The target was a histidine phosphotransfer (Hpt) domain-containing protein from Gammaproteobacteria, possibly just one domain of it. The site lay across its helices, where nonpolar side chains mixed with polar and charged ones.

Target sequence: MTELSPRAQVLQAQLLRRYLDSIPEKLTQLADAWAVVQASAWSADSLARLKTPVHRLAGSAGSYGLEEVGLAARTLDASLKVSGPTPEQQDEIEQQLETLLCALAVAQKKT

Starting nanobody, numbered sequentially rather than by an antibody scheme: QVQLVESGGGLVQPGRSLRLSCAASGYIDDVILMAWYRQAPGKQRELVASINKFGNTVYADSVKGRFTISRDNGKNTVYLQMNSLKPEDTAVYYCNVFPGAYWGQGTQVTVSS

Here is the predicted structure of the unmutated complex.
């Protein structure tokens, strides 16, 4: 039941490689957005800009079998729904973003 | 295991300049950002400036036009040139690399007449 045809296995591997090759761009996008959140003292606009790439990862990573990335992205995506986060919420968001970045780096090295 | 060493802090009069340095060593391949933060007594730590591995910079509004972050290309050393210093800039300045919880011991900057 978990086995795909040989042609489907090749296609799946090709799609995964393309997704993995995009990880450096995703890491840069996240890091840049995070720097703007901090520089703007957590403005609503900057949080929305961070949420966009996080939300996309939350929706896509599971389809490529990147379950740790998917979990970290969904966790952070949920936390980014908060308007005007308290200092404790800000600490949680930072930790969750670090977890996501680490998961992405690990996924990148699997190639 | 990233090790960070800050230097360059001191006591200066308002309007003067200081240059902070931060040298990062260890397993640095995954470092995306290098940044300076500061913390005054009784206040939250705040980002001052960051630079990513491609040279893109971000500044807090309170320091734009006065502070410049830069990076030595061939080294994992980041600098913070602080011009036109004000008493409000008084803080312990910390270097940080992101991702990761790696912080230096900090360097004190005191701006007072």
């Amino acid at each position: 039941m978990t086995e795909l045809s040989p042609r489907a296995q090749v296609l799946q591997a090709q799609l995964l490689r393309r997704y993995l090759d995009s990880i450096p761009e995703k890491l840069t996008q996240l890091a840049d957005a995070w720097a703007v959140v901090q520089a703007s003292a957590w403005s609503a606009d900057s949080l929305a800009r961070l949420k966009t790439p996080v939300h996309r990862l939350a929706g896509s990573a599971g389809s490529y079998g990147l379950e740790e990335v998917g979990l970290a992205a969904r966790t952070l995506d949920a936390s980014l729904k908060v308007s005007g986060p308290t200092p404790e919420q800000q600490d949680e968001i930072e930790q969750q973003l670090e977890t996501l970045l680490c998961a992405l780096a690990v996924a990148q090295k699997k190639t | 295991q990233v090790q960070l060493v800050e230097s360059g802090g001191g006591l200066v009069q308002p309007g003067r300049s200081l240059r902070l340095s931060c040298a990062a060593s260890g397993y640095i391949d995954d470092v995306i950002l290098m940044a300076w933060y500061r913390q005054a007594p009784g206040k939250q730590r705040e980002l001052v400036a960051s630079i990513n591995k491609f040279g893109n910079t971000v500044y807090a509004d309170s320091v734009k036009g006065r502070f410049t972050i830069s990076r030595d290309n061939g080294k994992n050393t980041v600098y913070l040139q602080m011009n036109s210093l004000k008493p409000e800039d008084t803080a312990v300045y910390y270097c940080n690399v992101f991702p990761g919880a790696y912080w230096g011991q900090g360097t004190q900057v005191t701006v007072s007449s």

The nanobody's CDR1 met target L27, A31 and K109, and its CDR2 met target T28, D32, A35 and V36. CDR3 lay against target W34, L97, E98 and L101, while the framework reached target Q38 and A39. Every structure and effect on binding described here came from computational prediction, not laboratory measurement.

Each candidate was made from the running best and compared with it. Swaps always refer to binder residues.

## Candidate 1: I32->L

Binder I32, in CDR1, rested against target L27 and A31. Swapping it for leucine was predicted to stabilize the complex greatly, and this became the running best. Leucine kept both contacts and added target L101. Its branch sits farther from the backbone, which probably let it fill this nonpolar patch better.

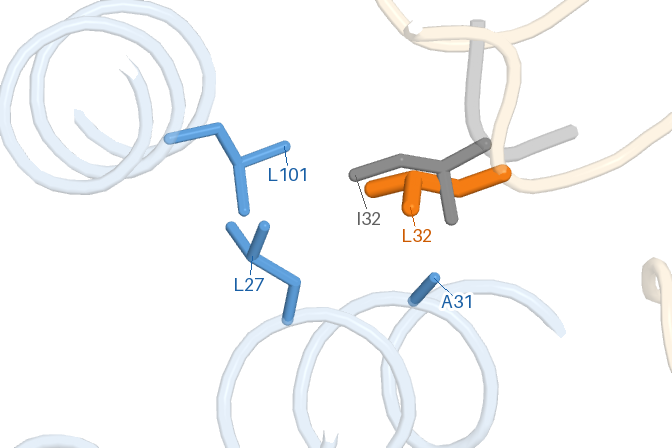
I32->L beside target L27, A31 and L101, with the old side chain gray, the new one orange and target residues blue. In every panel, a dashed line is a polar contact in that particular model; some don't hold up in repeat predictions, and the text doesn't count them.

## Candidate 2: L33->V, S50->F, G100->R

In CDR1, L33 touched target A31. In CDR2, S50 grazed target A35, and in CDR3 the G100 backbone hydrogen-bonded to target E98. Together the swaps were predicted to be highly deleterious. No reliable binding arrangement emerged, so no single swap could be blamed.

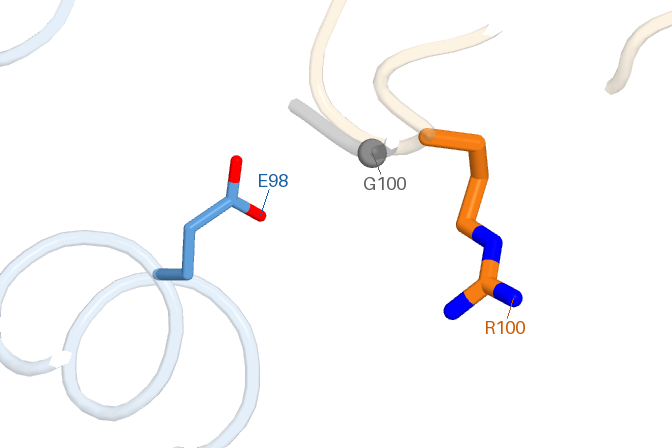
G100->R near target E98, with the variant laid onto the earlier design's pose.

## Candidate 3: L33->I, S50->M, F98->Y

L33 and S50, beside target A31 and A35, changed along with CDR3's F98, which nestled among target W34, L97, E98 and L101. Strong destabilization was predicted, and the binder's placement became uncertain. Burying tyrosine's hydroxyl may have been costly, but that swap was never isolated.

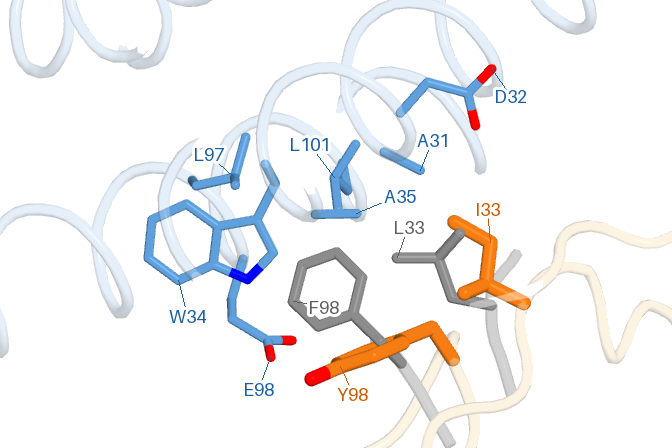
F98->Y and L33->I near target A31, W34, A35 and L101, overlaid on the earlier design's pose.

## Candidate 4: L33->Y, S50->L, G100->N

These swaps replaced the residues facing target A31, A35 and E98, respectively. The combination was predicted to destabilize the complex severely, again without a trustworthy pose. Candidates 2 to 4 all enlarged binder S50, suggesting limited room there, though all changed position 33 too.

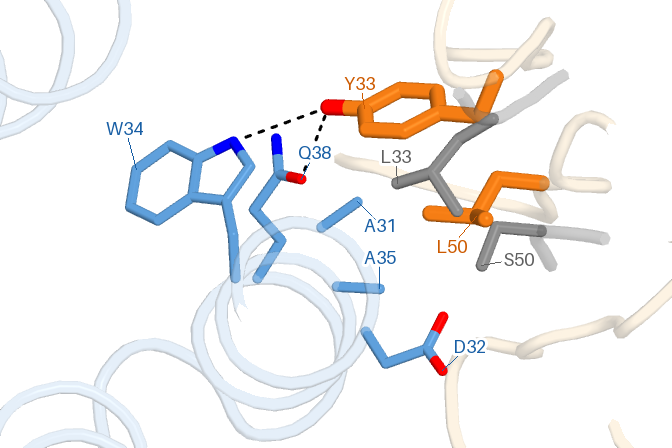
L33->Y and S50->L near target A31, A35 and Q38.

## Candidate 5: V58->I

CDR2's V58 lay against target A35 and V36. Adding one carbon was predicted to be deleterious. Isoleucine retained both contacts and reached target D32, where a nonpolar group may have crowded the carboxylate without offering a hydrogen bond.

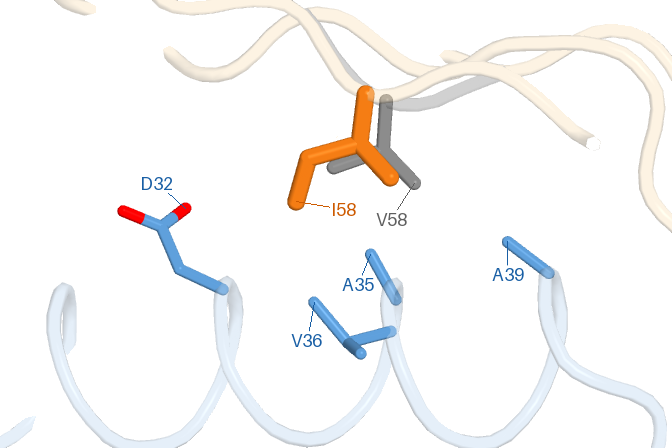
V58->I beside target D32, A35, V36 and A39.

## Candidate 6: I28->L, L33->Y, M34->I

Of these CDR1 residues, only L33 had a steady contact, with target A31. The trio was predicted to be beneficial and was carried forward as the running best.

Binder Y33 covered target A31 and A35 and hydrogen-bonded to target Q38, while binder L28 and I34 made no lasting contact. Binder L47 gained target A35, and F98 gained target A31. Two hydrogen bonds disappeared, from binder Y37 to target Q38 and from the G100 backbone to target E98.

Tyrosine plausibly suited this spot by offering a ring to the alanines and a hydroxyl to the glutamine, although its companions may have helped by shaping the loop. Candidate 4 had carried the same tyrosine, so context evidently mattered.

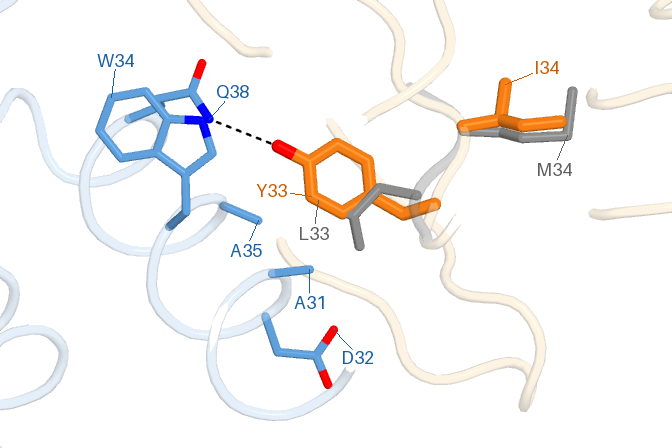
L33->Y and M34->I with target A31, A35 and Q38.

## Candidate 7: D30->E

CDR1's D30 formed a salt bridge with target K109. Lengthening the acid was predicted to be neutral, so the running best stayed. Glutamate kept the bridge, probably because the flexible lysine could accommodate either length.

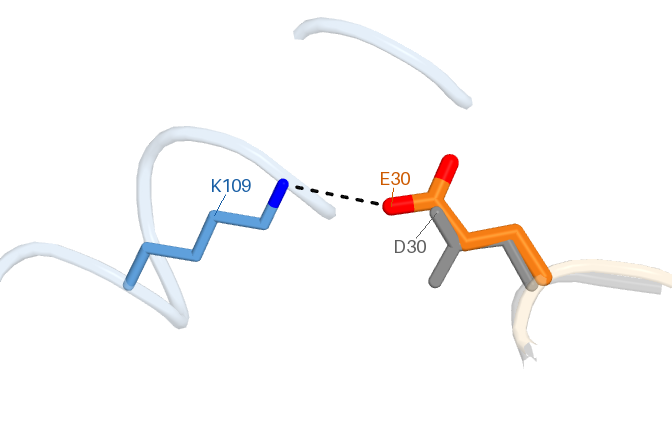
D30->E opposite target K109.

## Candidate 8: L32->M

Binder L32 contacted target L27, A31 and L101. With methionine there, the complex was predicted to be much less stable. The new side chain touched target L27, T28 and A31 but lost L101. An unbranched chain seemed to fill the patch less well than leucine.

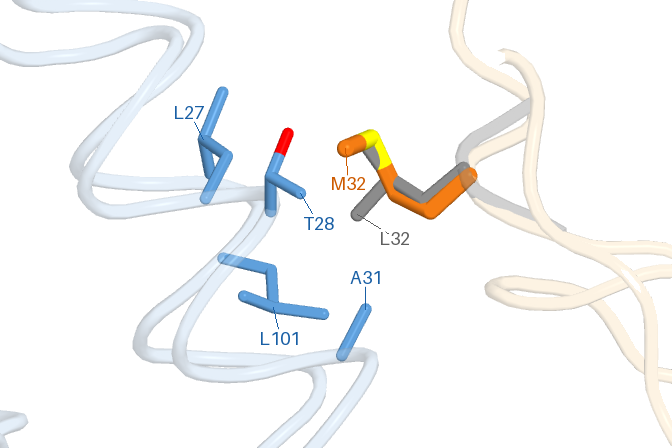
L32->M among target L27, T28, A31 and L101.

## Candidate 9: L32->Y

The same leucine, set against target L27, A31 and L101, became an aromatic residue. This was predicted to be deleterious. Tyrosine kept all three partners, so the contacts alone did not explain the loss. Its flat, hydroxyl-bearing ring may simply have fitted less snugly.

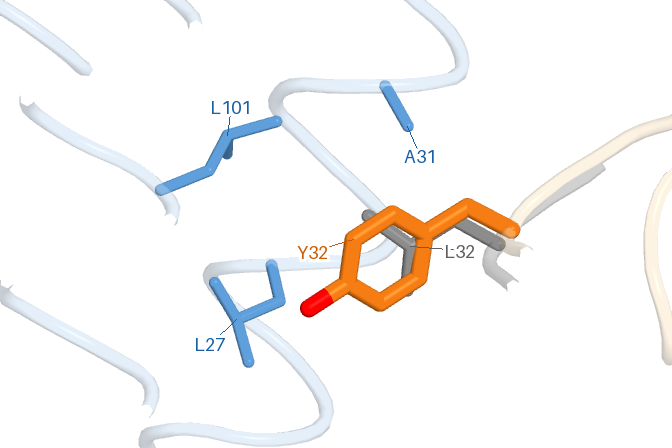
L32->Y beside target L27, A31 and L101.

## Candidate 10: V58->S

Here the valine touching target A35 and V36 became small and polar. The swap was predicted to destabilize the complex, and the binder shifted. Serine traded both contacts for a hydrogen bond to target D32. Binder Y33 also engaged that aspartate but lost its bond to target Q38, and binder Y37 met target A35. Binder L32 left target L27 and A31. The new polar bonds apparently could not repay the lost nonpolar packing.

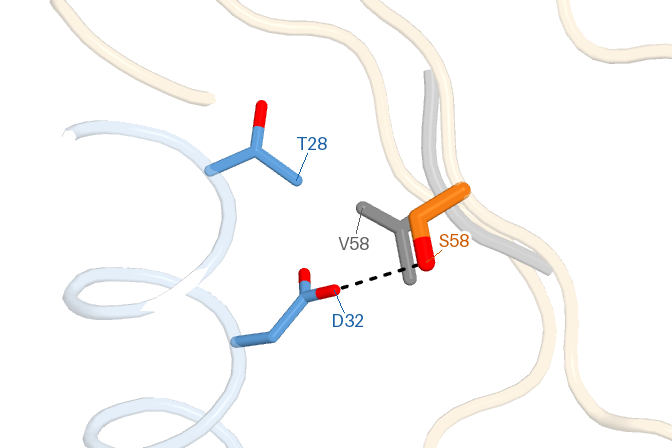
V58->S near target T28 and D32, with the old binder laid onto the new pose.

## Candidate 11: F54->I, N56->S, V58->I

In CDR2, F54 leaned on target T28, N56 brushed target D32, and V58 met target A35 and V36. The net effect was predicted to be neutral, and the swaps were not kept. Positions 54 and 56 lost touch with the target, while I58 again added target D32. Since V58->I alone had been unfavorable, the other swaps may have offset it, which suggested that the F54 contact was dispensable.

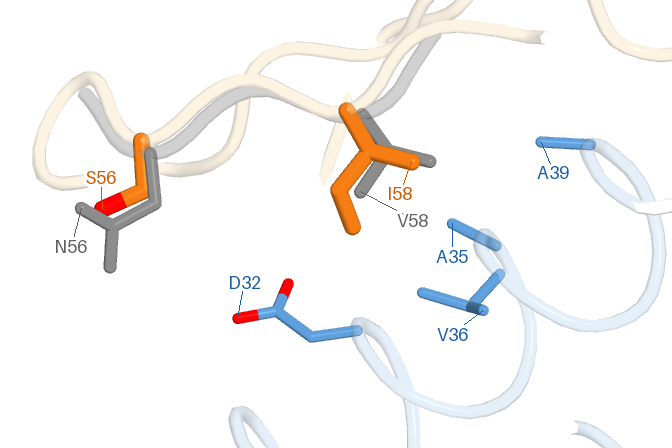
V58->I and N56->S near target D32, A35 and V36.

## Candidate 12: P99->E

CDR3's P99 only skimmed target E98 and L101 in the running best. Glutamate was nevertheless predicted to be strongly deleterious, and no dependable pose was found. It may have been repelled by target E98, or the loop may have needed proline's rigidity.

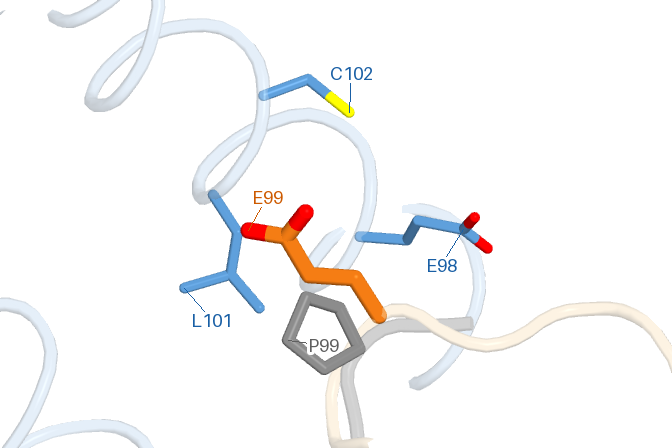
P99->E near target E98, L101 and C102.

## Candidate 13: F98->M

Binder F98 touched target A31, W34, L97, E98 and L101. Replacing its ring was predicted to destabilize the complex markedly. Methionine lost target A31 and L97. Framework Q44 reached target P87 and the G100 backbone bond to target E98 returned, but neither compensated. The broad phenyl ring probably filled this hollow in a way a slender chain could not.

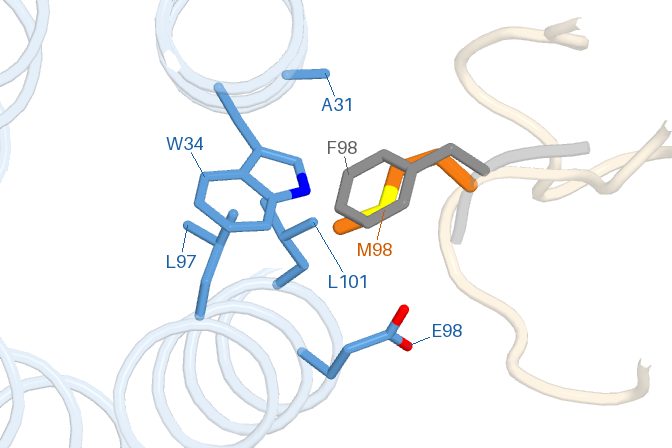
F98->M among target A31, W34, L97, E98 and L101.

## Candidate 14: S50->I, K53->Q, V58->Y

Within CDR2, S50 and K53 lightly touched target A35 and T28, respectively, and V58 sat against target A35 and V36. The set was predicted to be deleterious.

Contacts nonetheless grew. I50 pressed against target A35, Q53 hydrogen-bonded to target T28, and Y58 kept valine's partners while bonding to target D32. Binder Y33 and Y37 gained hydrogen bonds to target W34 and Q38, respectively. However, binder Y33 and L47 both lost target A35, so the added bulk may have displaced better packing.

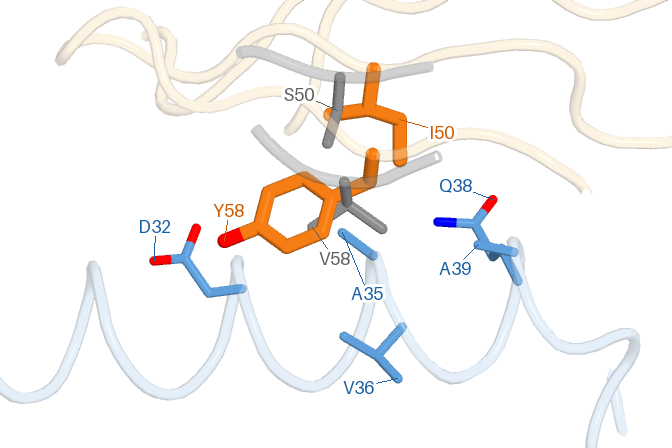
V58->Y and S50->I near target D32, A35, V36 and Q38.

## Candidate 15: G100->P

Binder G100 had only marginal contact with target E98. Proline was predicted to bring a large loss of stability. It too just grazed that glutamate, but binder F98 lost target A31 and L97, and Y33 lost target A35. Hydrogen bonds appeared from binder Y37 to target Q38 and from the binder's A101 backbone to target E98. Proline's constrained backbone probably reshaped CDR3 and unseated F98.

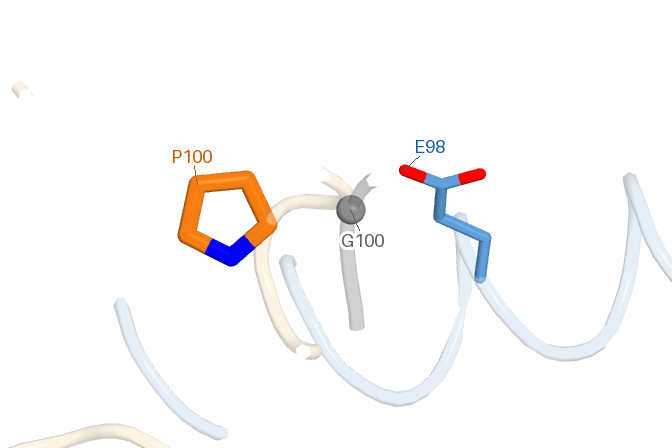
G100->P beside target E98.

## Candidate 16: L32->M, F54->D, P99->Q

Binder L32 had touched target L27, A31 and L101, F54 had met target T28, and P99 had brushed target E98 and L101. Changing all three was predicted to be severely deleterious, leaving the binding geometry unresolved. L32->M had been costly alone and might have accounted for much of this.

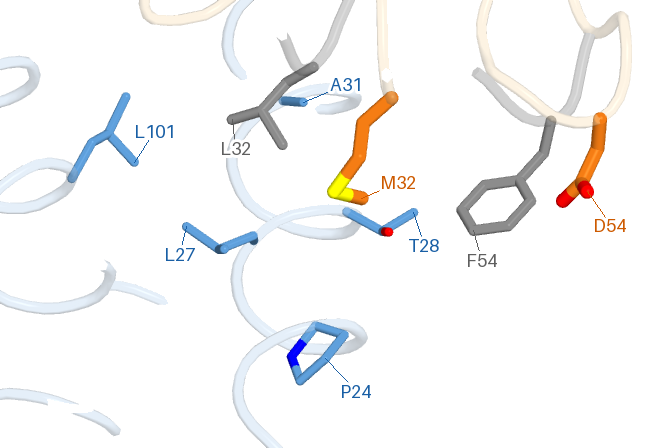
L32->M and F54->D near target L27, T28, A31 and L101.

## Candidate 17: L32->M, N56->K, P99->W

The leucine against target L27, A31 and L101 changed along with N56, close to target D32, and P99, close to target E98 and L101. The prediction was a sharply destabilized complex, with no credible pose. Any attraction between lysine and target D32 was apparently insufficient, and the methionine again obscured the cost of losing proline.

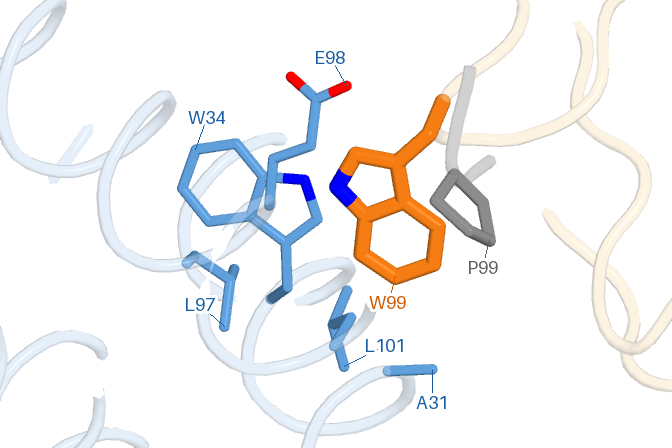
P99->W near target W34, L97, E98 and L101.

## Candidate 18: G100->A

The glycine at the edge of target E98 gained a methyl group. This was predicted to be neutral and was not carried forward. Alanine made the same faint contact, suggesting that the loop tolerated a small side chain better than proline's constraint.

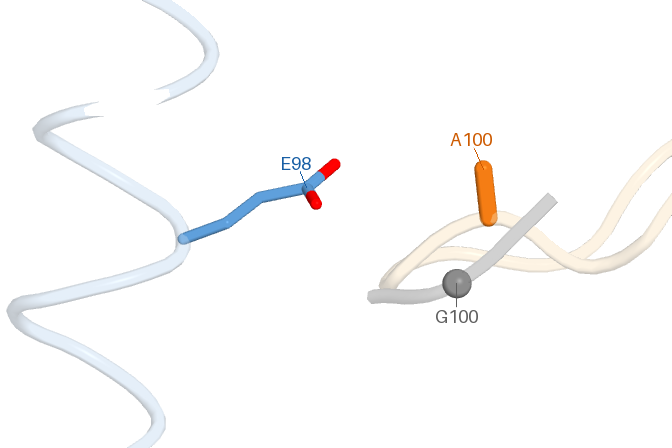
G100->A beside target E98.

## Candidate 19: N52->I, F54->Y, V58->T

CDR2's N52 hydrogen-bonded to target D32, F54 rested on target T28, and V58 touched target A35 and V36. These swaps were predicted to destabilize the complex greatly, and the binder adopted a different pose. I52 met target L27, Y54 skimmed target A105 and K109, and T58 brushed target T28. Isoleucine could not replace asparagine's hydrogen bond, which may have helped release the loop, though no swap was tested alone.

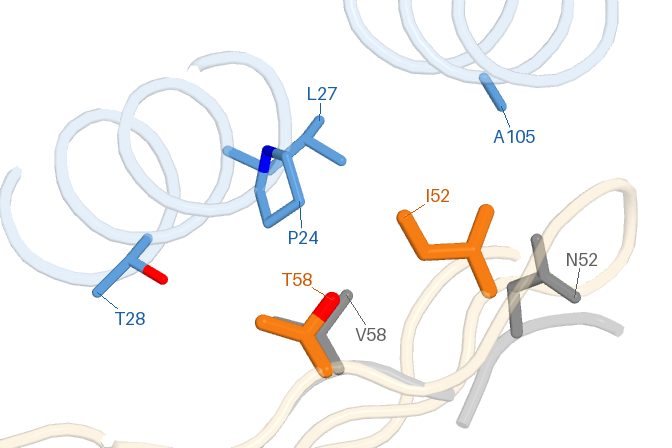
V58->T and N52->I near target P24, L27, T28 and A105, with the old binder laid onto the new pose.

## The overall best and its interface

Candidate 6 was the overall best, carrying I28->L, I32->L, L33->Y and M34->I. Its interface was modelled with confidence, and it was predicted to form a far more stable complex than the starting nanobody.

Final sequence: QVQLVESGGGLVQPGRSLRLSCAASGYLDDVLYIAWYRQAPGKQRELVASINKFGNTVYADSVKGRFTISRDNGKNTVYLQMNSLKPEDTAVYYCNVFPGAYWGQGTQVTVSS

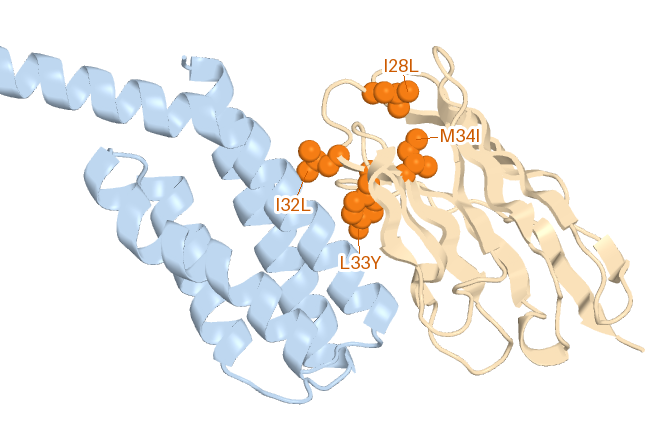
The whole final complex, with the target pale blue, the binder pale orange and side chains that differ from the start as orange spheres.

The predictions favored a closely fitted nonpolar core: leucine at binder position 32 against target L27, A31 and L101, and phenylalanine at 98 against target A31, W34, L97, E98 and L101. Beside these, they favored tyrosine at 33, in the company of binder L28 and I34, covering target A31 and A35 and bonding to Q38. A compact valine suited position 58, against target A35 and V36, while framework L47 lay along target A35, Q38 and A39.

At the rim, either acid at binder position 30 paired with target K109, and binder N52 supplied a hydrogen bond to target D32. The predictions also favored keeping proline at 99 and glycine or alanine at 100.

They disfavored methionine at 32 or 98, tyrosine at 32, proline at 100, and either enlarging position 58 or making it polar. Bulk at 50 looked unfavorable too, though it was tried only in combinations. Extra hydrogen bonds brought no predicted gain when the packing at binder positions 32 or 98 was loosened.